# A helical minibinder against a DUF4440 domain protein

The target is a DUF4440 domain-containing protein from Alphaproteobacteria, and the sequence shown may be a single domain of it. The binder is an 81-residue miniprotein. All structures and binding effects here come from computation, not experiment.

Target sequence: MSTLEIVTKEIVDLHDFFTQWFNGTVERDQLAPRFLSHLDDNVIFIPPEGHILTGDMLKGGFDSGYGSNTDFRIEIRDVAIRQEIGDLVMATYTEWQIGATQSAHKNARVTSVLMKMTTPVTWLHIQETWLPDSVRDAGSFDF

Starting design: SLYEELFEKFKEILREFRKIESAVLKVLKEYVEEEAEEHGEEGAEKAEELKDKIMRALIKLFYSIMGYGDRILQAVKKLEQ

The starting design lays two helices across a helix of the target and the loops beside it. On binder helix 1, Y3 hydrogen-bonds to target D56, F7 rests on target D56, M57 and G60, and K11 forms a salt bridge with target D63. Further along, binder R18 hydrogen-bonds to target S64, Q102 and the backbone of G61, while binder E21 and L25 meet the target loop at Q102 and T101.

On binder helix 2, I59 and F62 lie against target Q102, and Y63 covers target P47 and E49. Binder M66, D70 and L73 gather around target M57, with D70 also hydrogen-bonded to target T54.

Each variant is compared with the parent, meaning the best design up to that point. Mutations always refer to the binder.

## 1. E21K

E21K reverses a charge on helix 1, and the variant scores about level with the parent. The glutamate rests against target Q102, whereas the lysine hydrogen-bonds to the backbone of target T101. Meanwhile, binder R18 loses its hydrogen bond to target Q102. The gain and the loss may offset each other, and E21 stays.

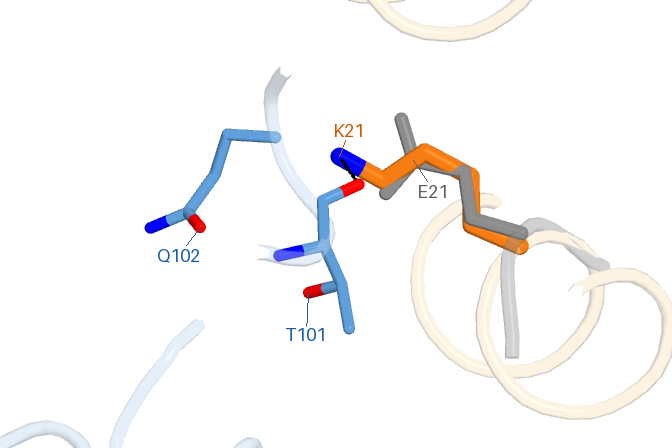
E21K beside target T101 and Q102, with the old side chain in gray, the new one in orange and the target's residues in blue. In every panel, a dashed line is a polar contact in that particular model; the text follows the consensus of the predictions, so the two can differ.

## 2. L14A

L14A is predicted to weaken binding severely. In the parent, the leucine only grazes target M57, G60, G61 and S64, yet with alanine no reliable bound arrangement emerges. Such light contacts do not account for so large an effect. The leucine may fill space over the target's glycines or brace the binder's own helices, and a methyl group would do either job poorly. L14 is retained.

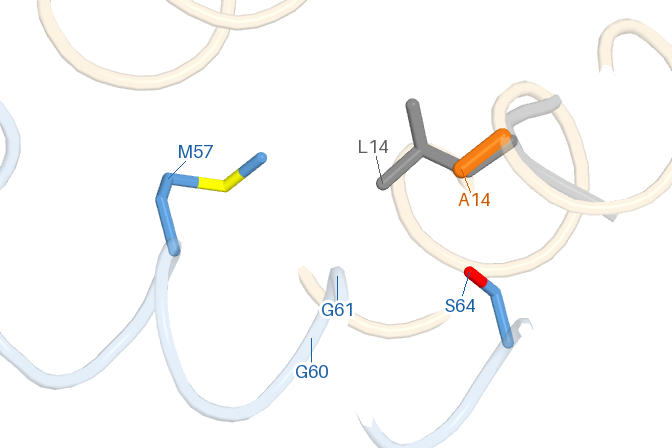
L14A laid onto the parent's pose, near target M57, G60, G61 and S64.

## 3. G69M

The G69M variant outperforms the parent in silico. Glycine, on helix 2, scarcely reaches target M57, while the new methionine packs against it. A flexible nonpolar chain suits this hydrophobic partner, and replacing glycine generally steadies a helix, so both effects may contribute.

The gain comes even though binder F7 leaves target M57, and binder R18 and E21 loosen their hold on target Q102. This variant becomes the parent.

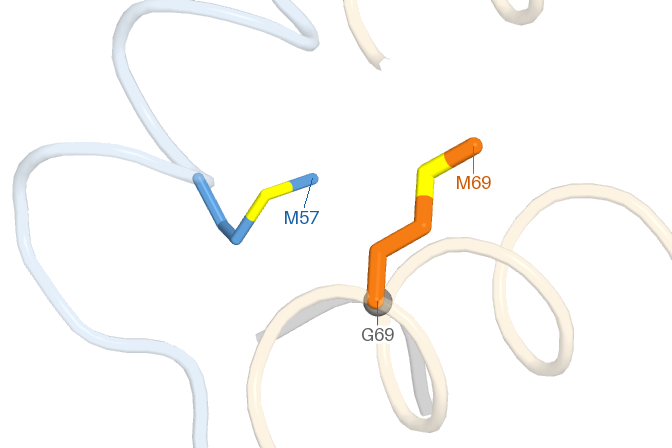
G69M next to target M57.

## 4. R18Y

With R18Y, the design is expected to be a much weaker binder. The arginine lies along target S64 and G65 and hydrogen-bonds to S64 and the backbone of G61. The tyrosine variant adopts a different pose, with the ring against target L114 and H125.

A rigid phenol cannot reproduce the reach or the hydrogen-bond donors of arginine, which suggests that R18 helps set the binder's position. The mutation is dropped.

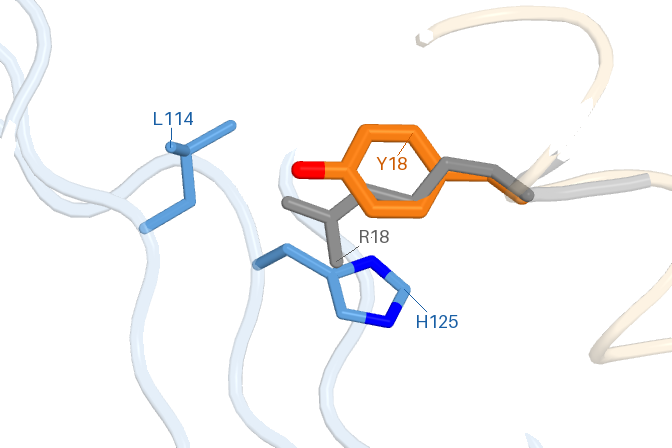
R18Y with target L114 and H125, the parent binder laid onto the variant's pose.

## 5. D70M

D70M is computed to be unfavorable. Aspartate and methionine both sit against target L53, T54 and M57, but only aspartate hydrogen-bonds to the side chain and backbone of T54. Binder Q74 also loses its hydrogen bond to that threonine, and the salt bridge from binder R15 to target D63 disappears.

Binder Y63 picks up contact with target H51 and L53, apparently too little to compensate. Despite its nonpolar neighbors, target T54 seems to need a polar partner, and D70 remains.

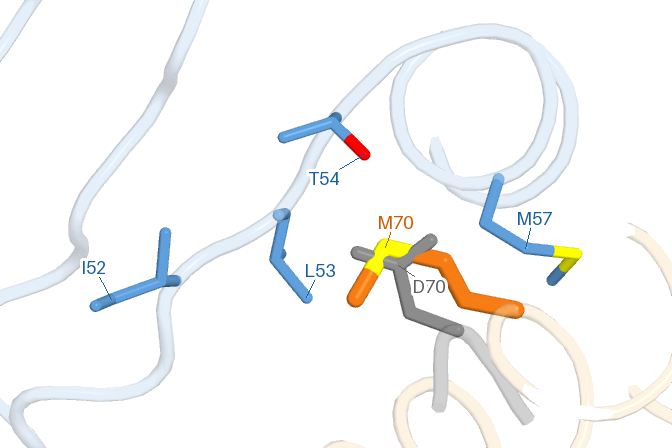
D70M among target I52, L53, T54 and M57.

## 6. M66F

The M66F variant scores far below the parent. Phenylalanine meets the same target residues as methionine: L53, M57 and G61. The variant even adds contact between binder Y63 and target H51, along with a salt bridge from binder K77 to target D56.

The contacts therefore leave the drop unexplained. One possibility is that methionine bends to fit a space that a broad, flat ring can occupy only with strain. The parent keeps M66.

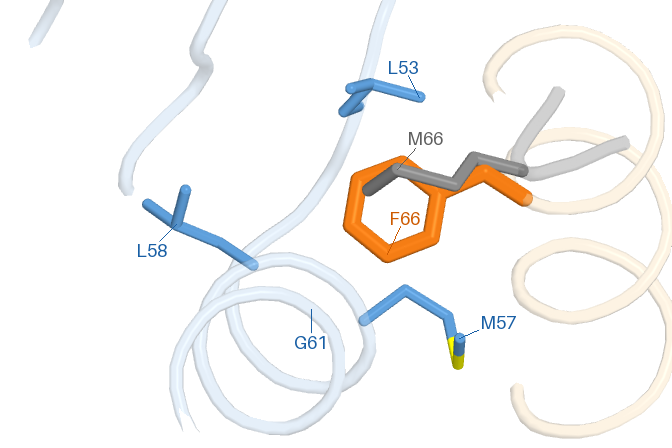
M66F facing target L53, M57, L58 and G61.

## 7. L25F

L25F leaves predicted binding essentially unchanged. Both side chains rest on target T101, toward one end of the interface, and the larger ring finds no additional partner. This position appears to have room for extra bulk without rewarding it, so the leucine stays.

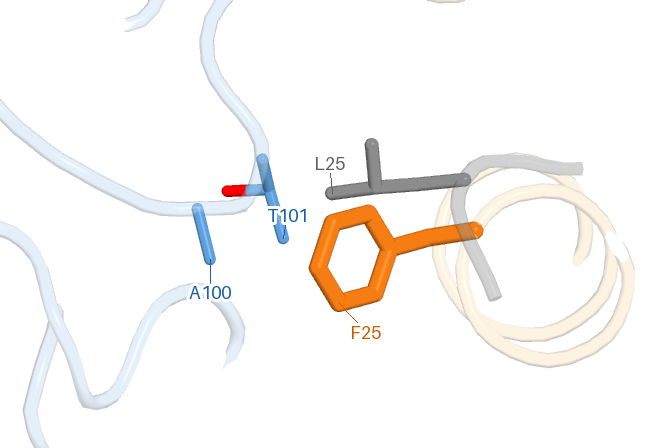
L25F beside target A100 and T101.

## 8. K53S

For K53S, the computed effect is negligible. Neither the lysine nor the serine keeps up any contact with the target. Shortening this helix 2 side chain and removing its charge evidently matters little to the modelled interface, and the mutation is not carried forward.

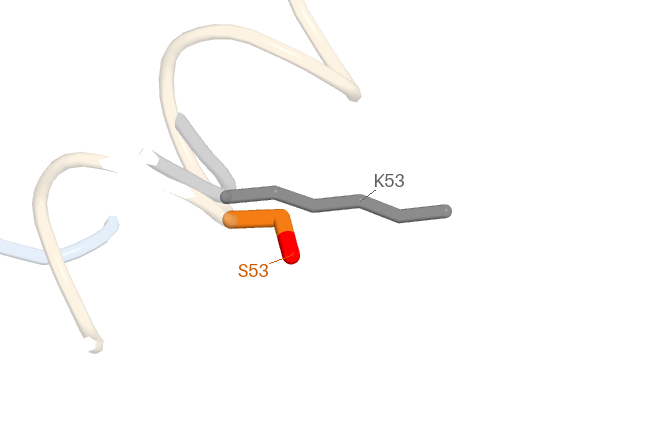
K53S, with no target residue near enough to be drawn.

## 9. E21Q

E21Q is predicted to strengthen binding. In the current parent, the glutamate only brushes target Q102, while the glutamine hydrogen-bonds to it. An amide can both donate and accept hydrogen bonds, making it a natural partner for another glutamine. Lysine also removed the negative charge here, on the starting design, without benefit, so the amide pairing is the likelier explanation.

Elsewhere, salt bridges form from binder K11 to target D63 and from binder K77 to target D56. Binder Y63 gains contact with target H51, and binder D70 loses contact with target L53. The new parent carries G69M and E21Q.

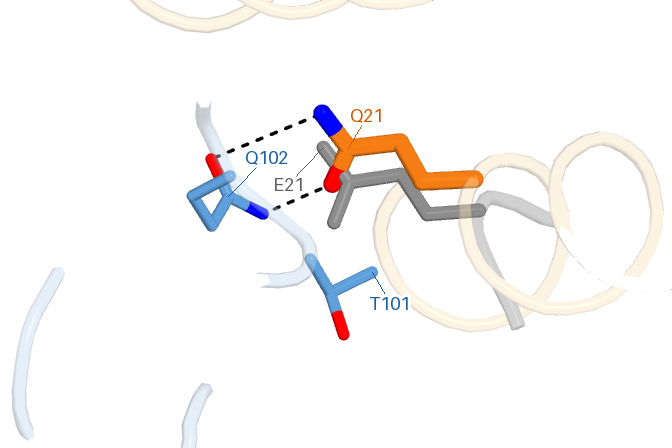
E21Q alongside target T101 and Q102.

## 10. Y3F

Y3F removes a hydroxyl group near the start of helix 1, and the variant scores above the parent. The tyrosine hydrogen-bonds to target D56, whereas the phenylalanine simply packs against it. Binder M66 also loses contact with target G61.

These changes offer no clear reason for the improvement. A hydrogen bond at the rim of an interface competes with water, so this one may have been worth little. Y3F joins the parent.

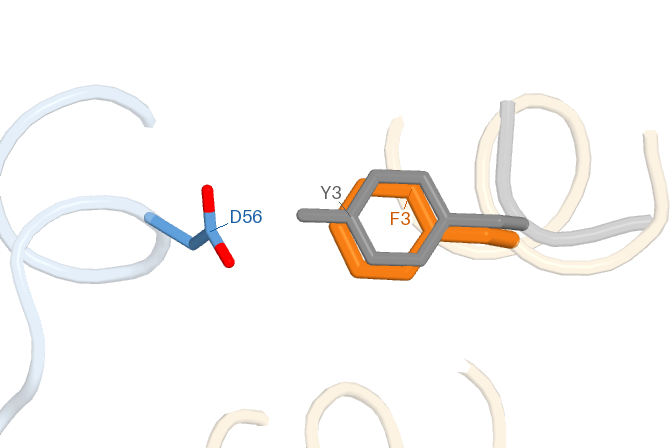
Y3F next to target D56.

## 11. R18K

Although R18K conserves the positive charge, the variant underperforms the parent in silico. The hydrogen bonds from arginine to target S64 and the G61 backbone are gone, and the lysine makes only glancing contact with target F22, G65, S68 and Q102. Binder F7 gains contact with target K59.

Together with the tyrosine result, this suggests that the site depends on the length and hydrogen-bonding geometry of arginine, and that charge alone is not enough. R18 stays.

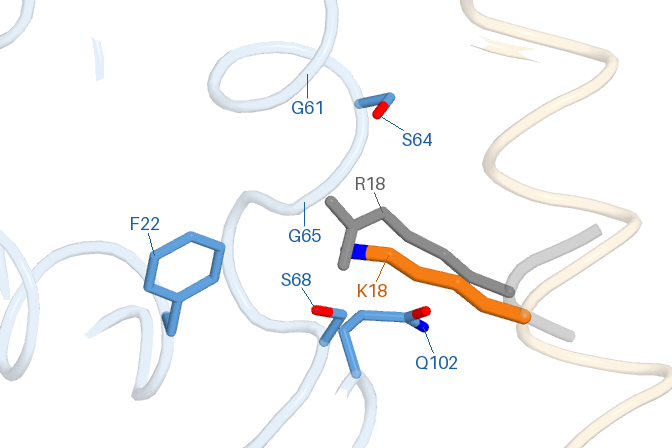
R18K amid target F22, G61, S64, G65, S68 and Q102.

## 12. G67A

The G67A variant performs about as well as the parent in silico. The glycine lies just within reach of target L53, and the alanine's methyl group settles against target H51. Unlike the glycine replacement at binder position 69, this small addition to helix 2 brings no evident return, perhaps because it covers so little surface. It is not adopted.

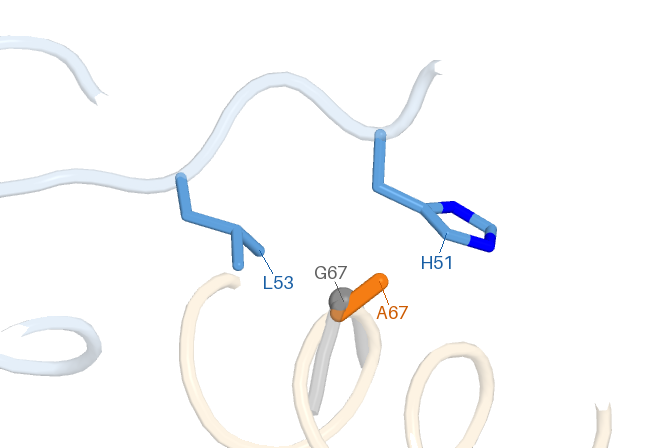
G67A near target H51 and L53.

## 13. D70I

D70I is computed to be strongly unfavorable. The aspartate's hydrogen bonds to target T54 are impossible for an isoleucine side chain, and no dependable pose is found for the variant.

Both nonpolar replacements at this position thus score below aspartate, which supports a role for its polar contacts. Isoleucine also branches close to the backbone, so it may fit among target L53, T54 and M57 less readily than methionine does. The aspartate is kept.

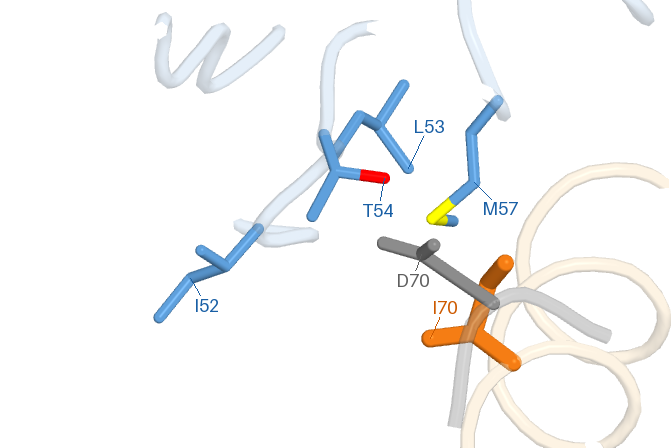
D70I with target I52, L53, T54 and M57.

## 14. F7M and I59Q

F7M and I59Q together give what is expected to be a stronger binder. On helix 1, phenylalanine's contact with target G60 gives way to methionine's contact with target D56.

On helix 2, the isoleucine packs against target Q102 and S103. The glutamine preserves those contacts, extends to target E49 and W130, and hydrogen-bonds to E49, S103 and the backbone of Q102. Binder Y63 also gains contact with target L53.

An amide seems well matched to this polar spot, where it can bridge two target loops. Neither mutation is tested alone, however, so the credit belongs to the pair. Both enter the parent.

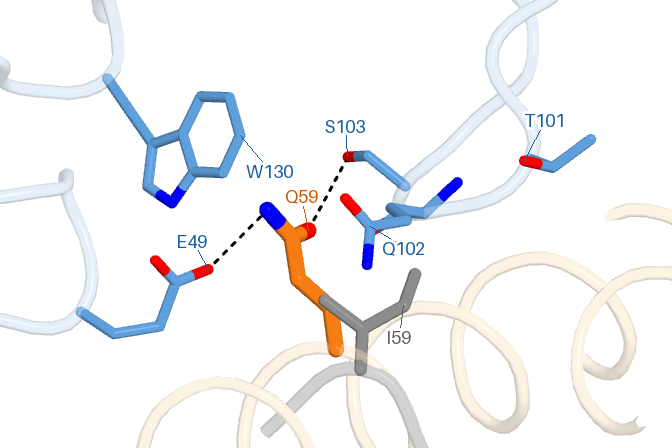
I59Q, made together with F7M, among target E49, T101, Q102, S103 and W130.

## 15. Y63R and M69Q

Combining Y63R with M69Q is predicted to weaken binding sharply. In the parent, binder Y63 spreads over target P47, E49 and L53, and binder M69 lies on target M57. The variant has no convincing bound pose.

Both mutations put more polar groups against partly or wholly nonpolar surfaces, which is a plausible cause. Any attraction between the arginine and target E49 fails to rescue the design. The two effects cannot be separated, and neither mutation is kept.

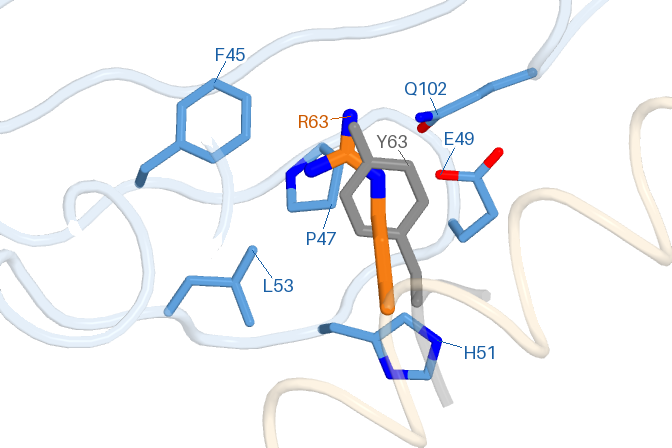
Y63R, made together with M69Q, near target F45, P47, E49, H51, L53 and Q102.

## 16. R18K

R18K, now made in the parent that includes F7M and I59Q, again scores below it. The lysine only skims target S64 and replaces none of the arginine's hydrogen bonds. In addition, binder Q21 loses its hydrogen bond and packing with target Q102, and binder Q59 loses its hydrogen bond to target E49.

These wider losses suggest that the arginine helps hold neighboring contacts in register. It remains in place.

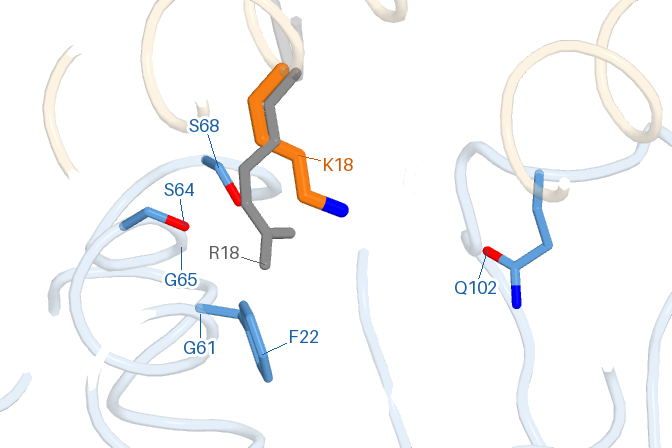
R18K with target F22, G61, S64, G65, S68 and Q102.

## 17. L14K

The L14K variant underperforms the parent by a wide margin in silico. The leucine's contacts with target M57, G61 and S64 are slight, but with lysine the complex cannot be modelled with any confidence.

Burying a charge here would probably be costly. Since both a small nonpolar residue and a long charged one disrupt the prediction, the position seems to need nonpolar bulk, possibly for the binder's own fold. L14 is kept.

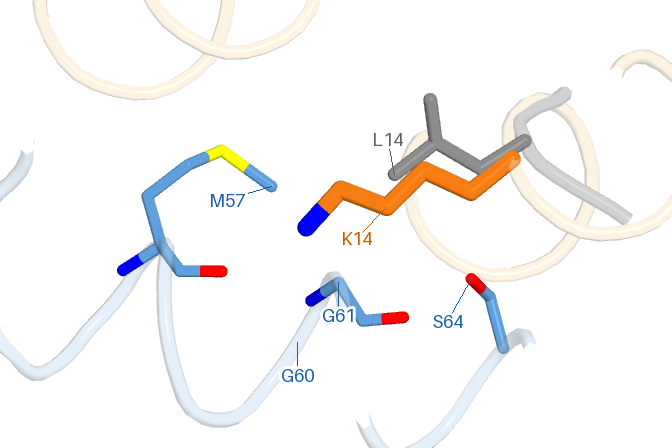
L14K laid onto the parent's pose, near target M57, G60, G61 and S64.

## 18. R15L and L73Y

R15L paired with L73Y is expected to make a far weaker binder. At binder position 15, leucine rests on target S64 much as arginine does. At position 73, light contact between leucine and target M57 is replaced by tyrosine packing on target D56.

Binder F3 loses its contact with D56, and binder Q59 no longer packs against or hydrogen-bonds to target E49. Binder M7 and D70 gain contact with target M57 and L53, respectively. The tyrosine may crowd the area around target D56, or the loss of arginine's charge near target D63 may matter. The pair cannot be disentangled, and both mutations are discarded.

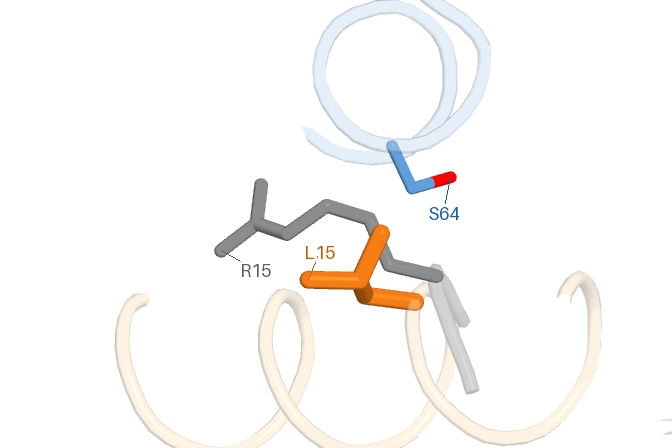
R15L, made together with L73Y, beside target S64.

## The final design

The best design is variant 14, which carries Y3F, F7M, E21Q, I59Q and G69M. It scores far above the starting design, and its interface is predicted with confidence.

Final sequence: SLFEELMEKFKEILREFRKIQSAVLKVLKEYVEEEAEEHGEEGAEKAEELKDKIMRALQKLFYSIMGYMDRILQAVKKLEQ

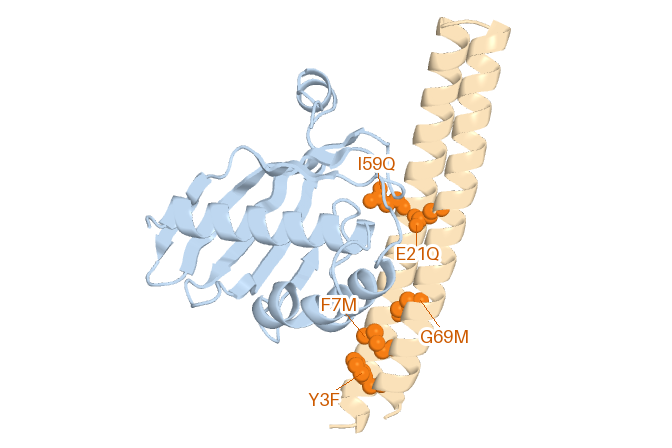
The final complex, with the target in pale blue, the binder in pale orange and the side chains that differ from the start as orange spheres.

## What the target asks of a binder

Around target L53 and M57, the predictions favor flexible nonpolar side chains, namely methionine at binder positions 66 and 69. They also favor keeping leucine at position 14, despite its sparse contacts. Binder Y63 covers target P47, E49 and L53, though its contribution is never isolated.

Specific polar contacts flank this patch. The predictions favor arginine at binder position 18, for target S64 and the G61 backbone, and aspartate at position 70, for target T54. The loop around target Q102 suits amides: glutamine at binder position 21 and, as part of a pair with M7, at position 59. Near target D56, phenylalanine is preferred to tyrosine at binder position 3. Salt bridges from binder K11 and K77 to target D63 and D56 complete the modelled rim, but are not tested directly.

The predictions argue against shrinking or charging binder L14, replacing R18 even with lysine, making D70 nonpolar, or putting phenylalanine at position 66. The pairs Y63R with M69Q and R15L with L73Y are also disfavored, while the changes tried at binder positions 25, 53 and 67 make little computed difference.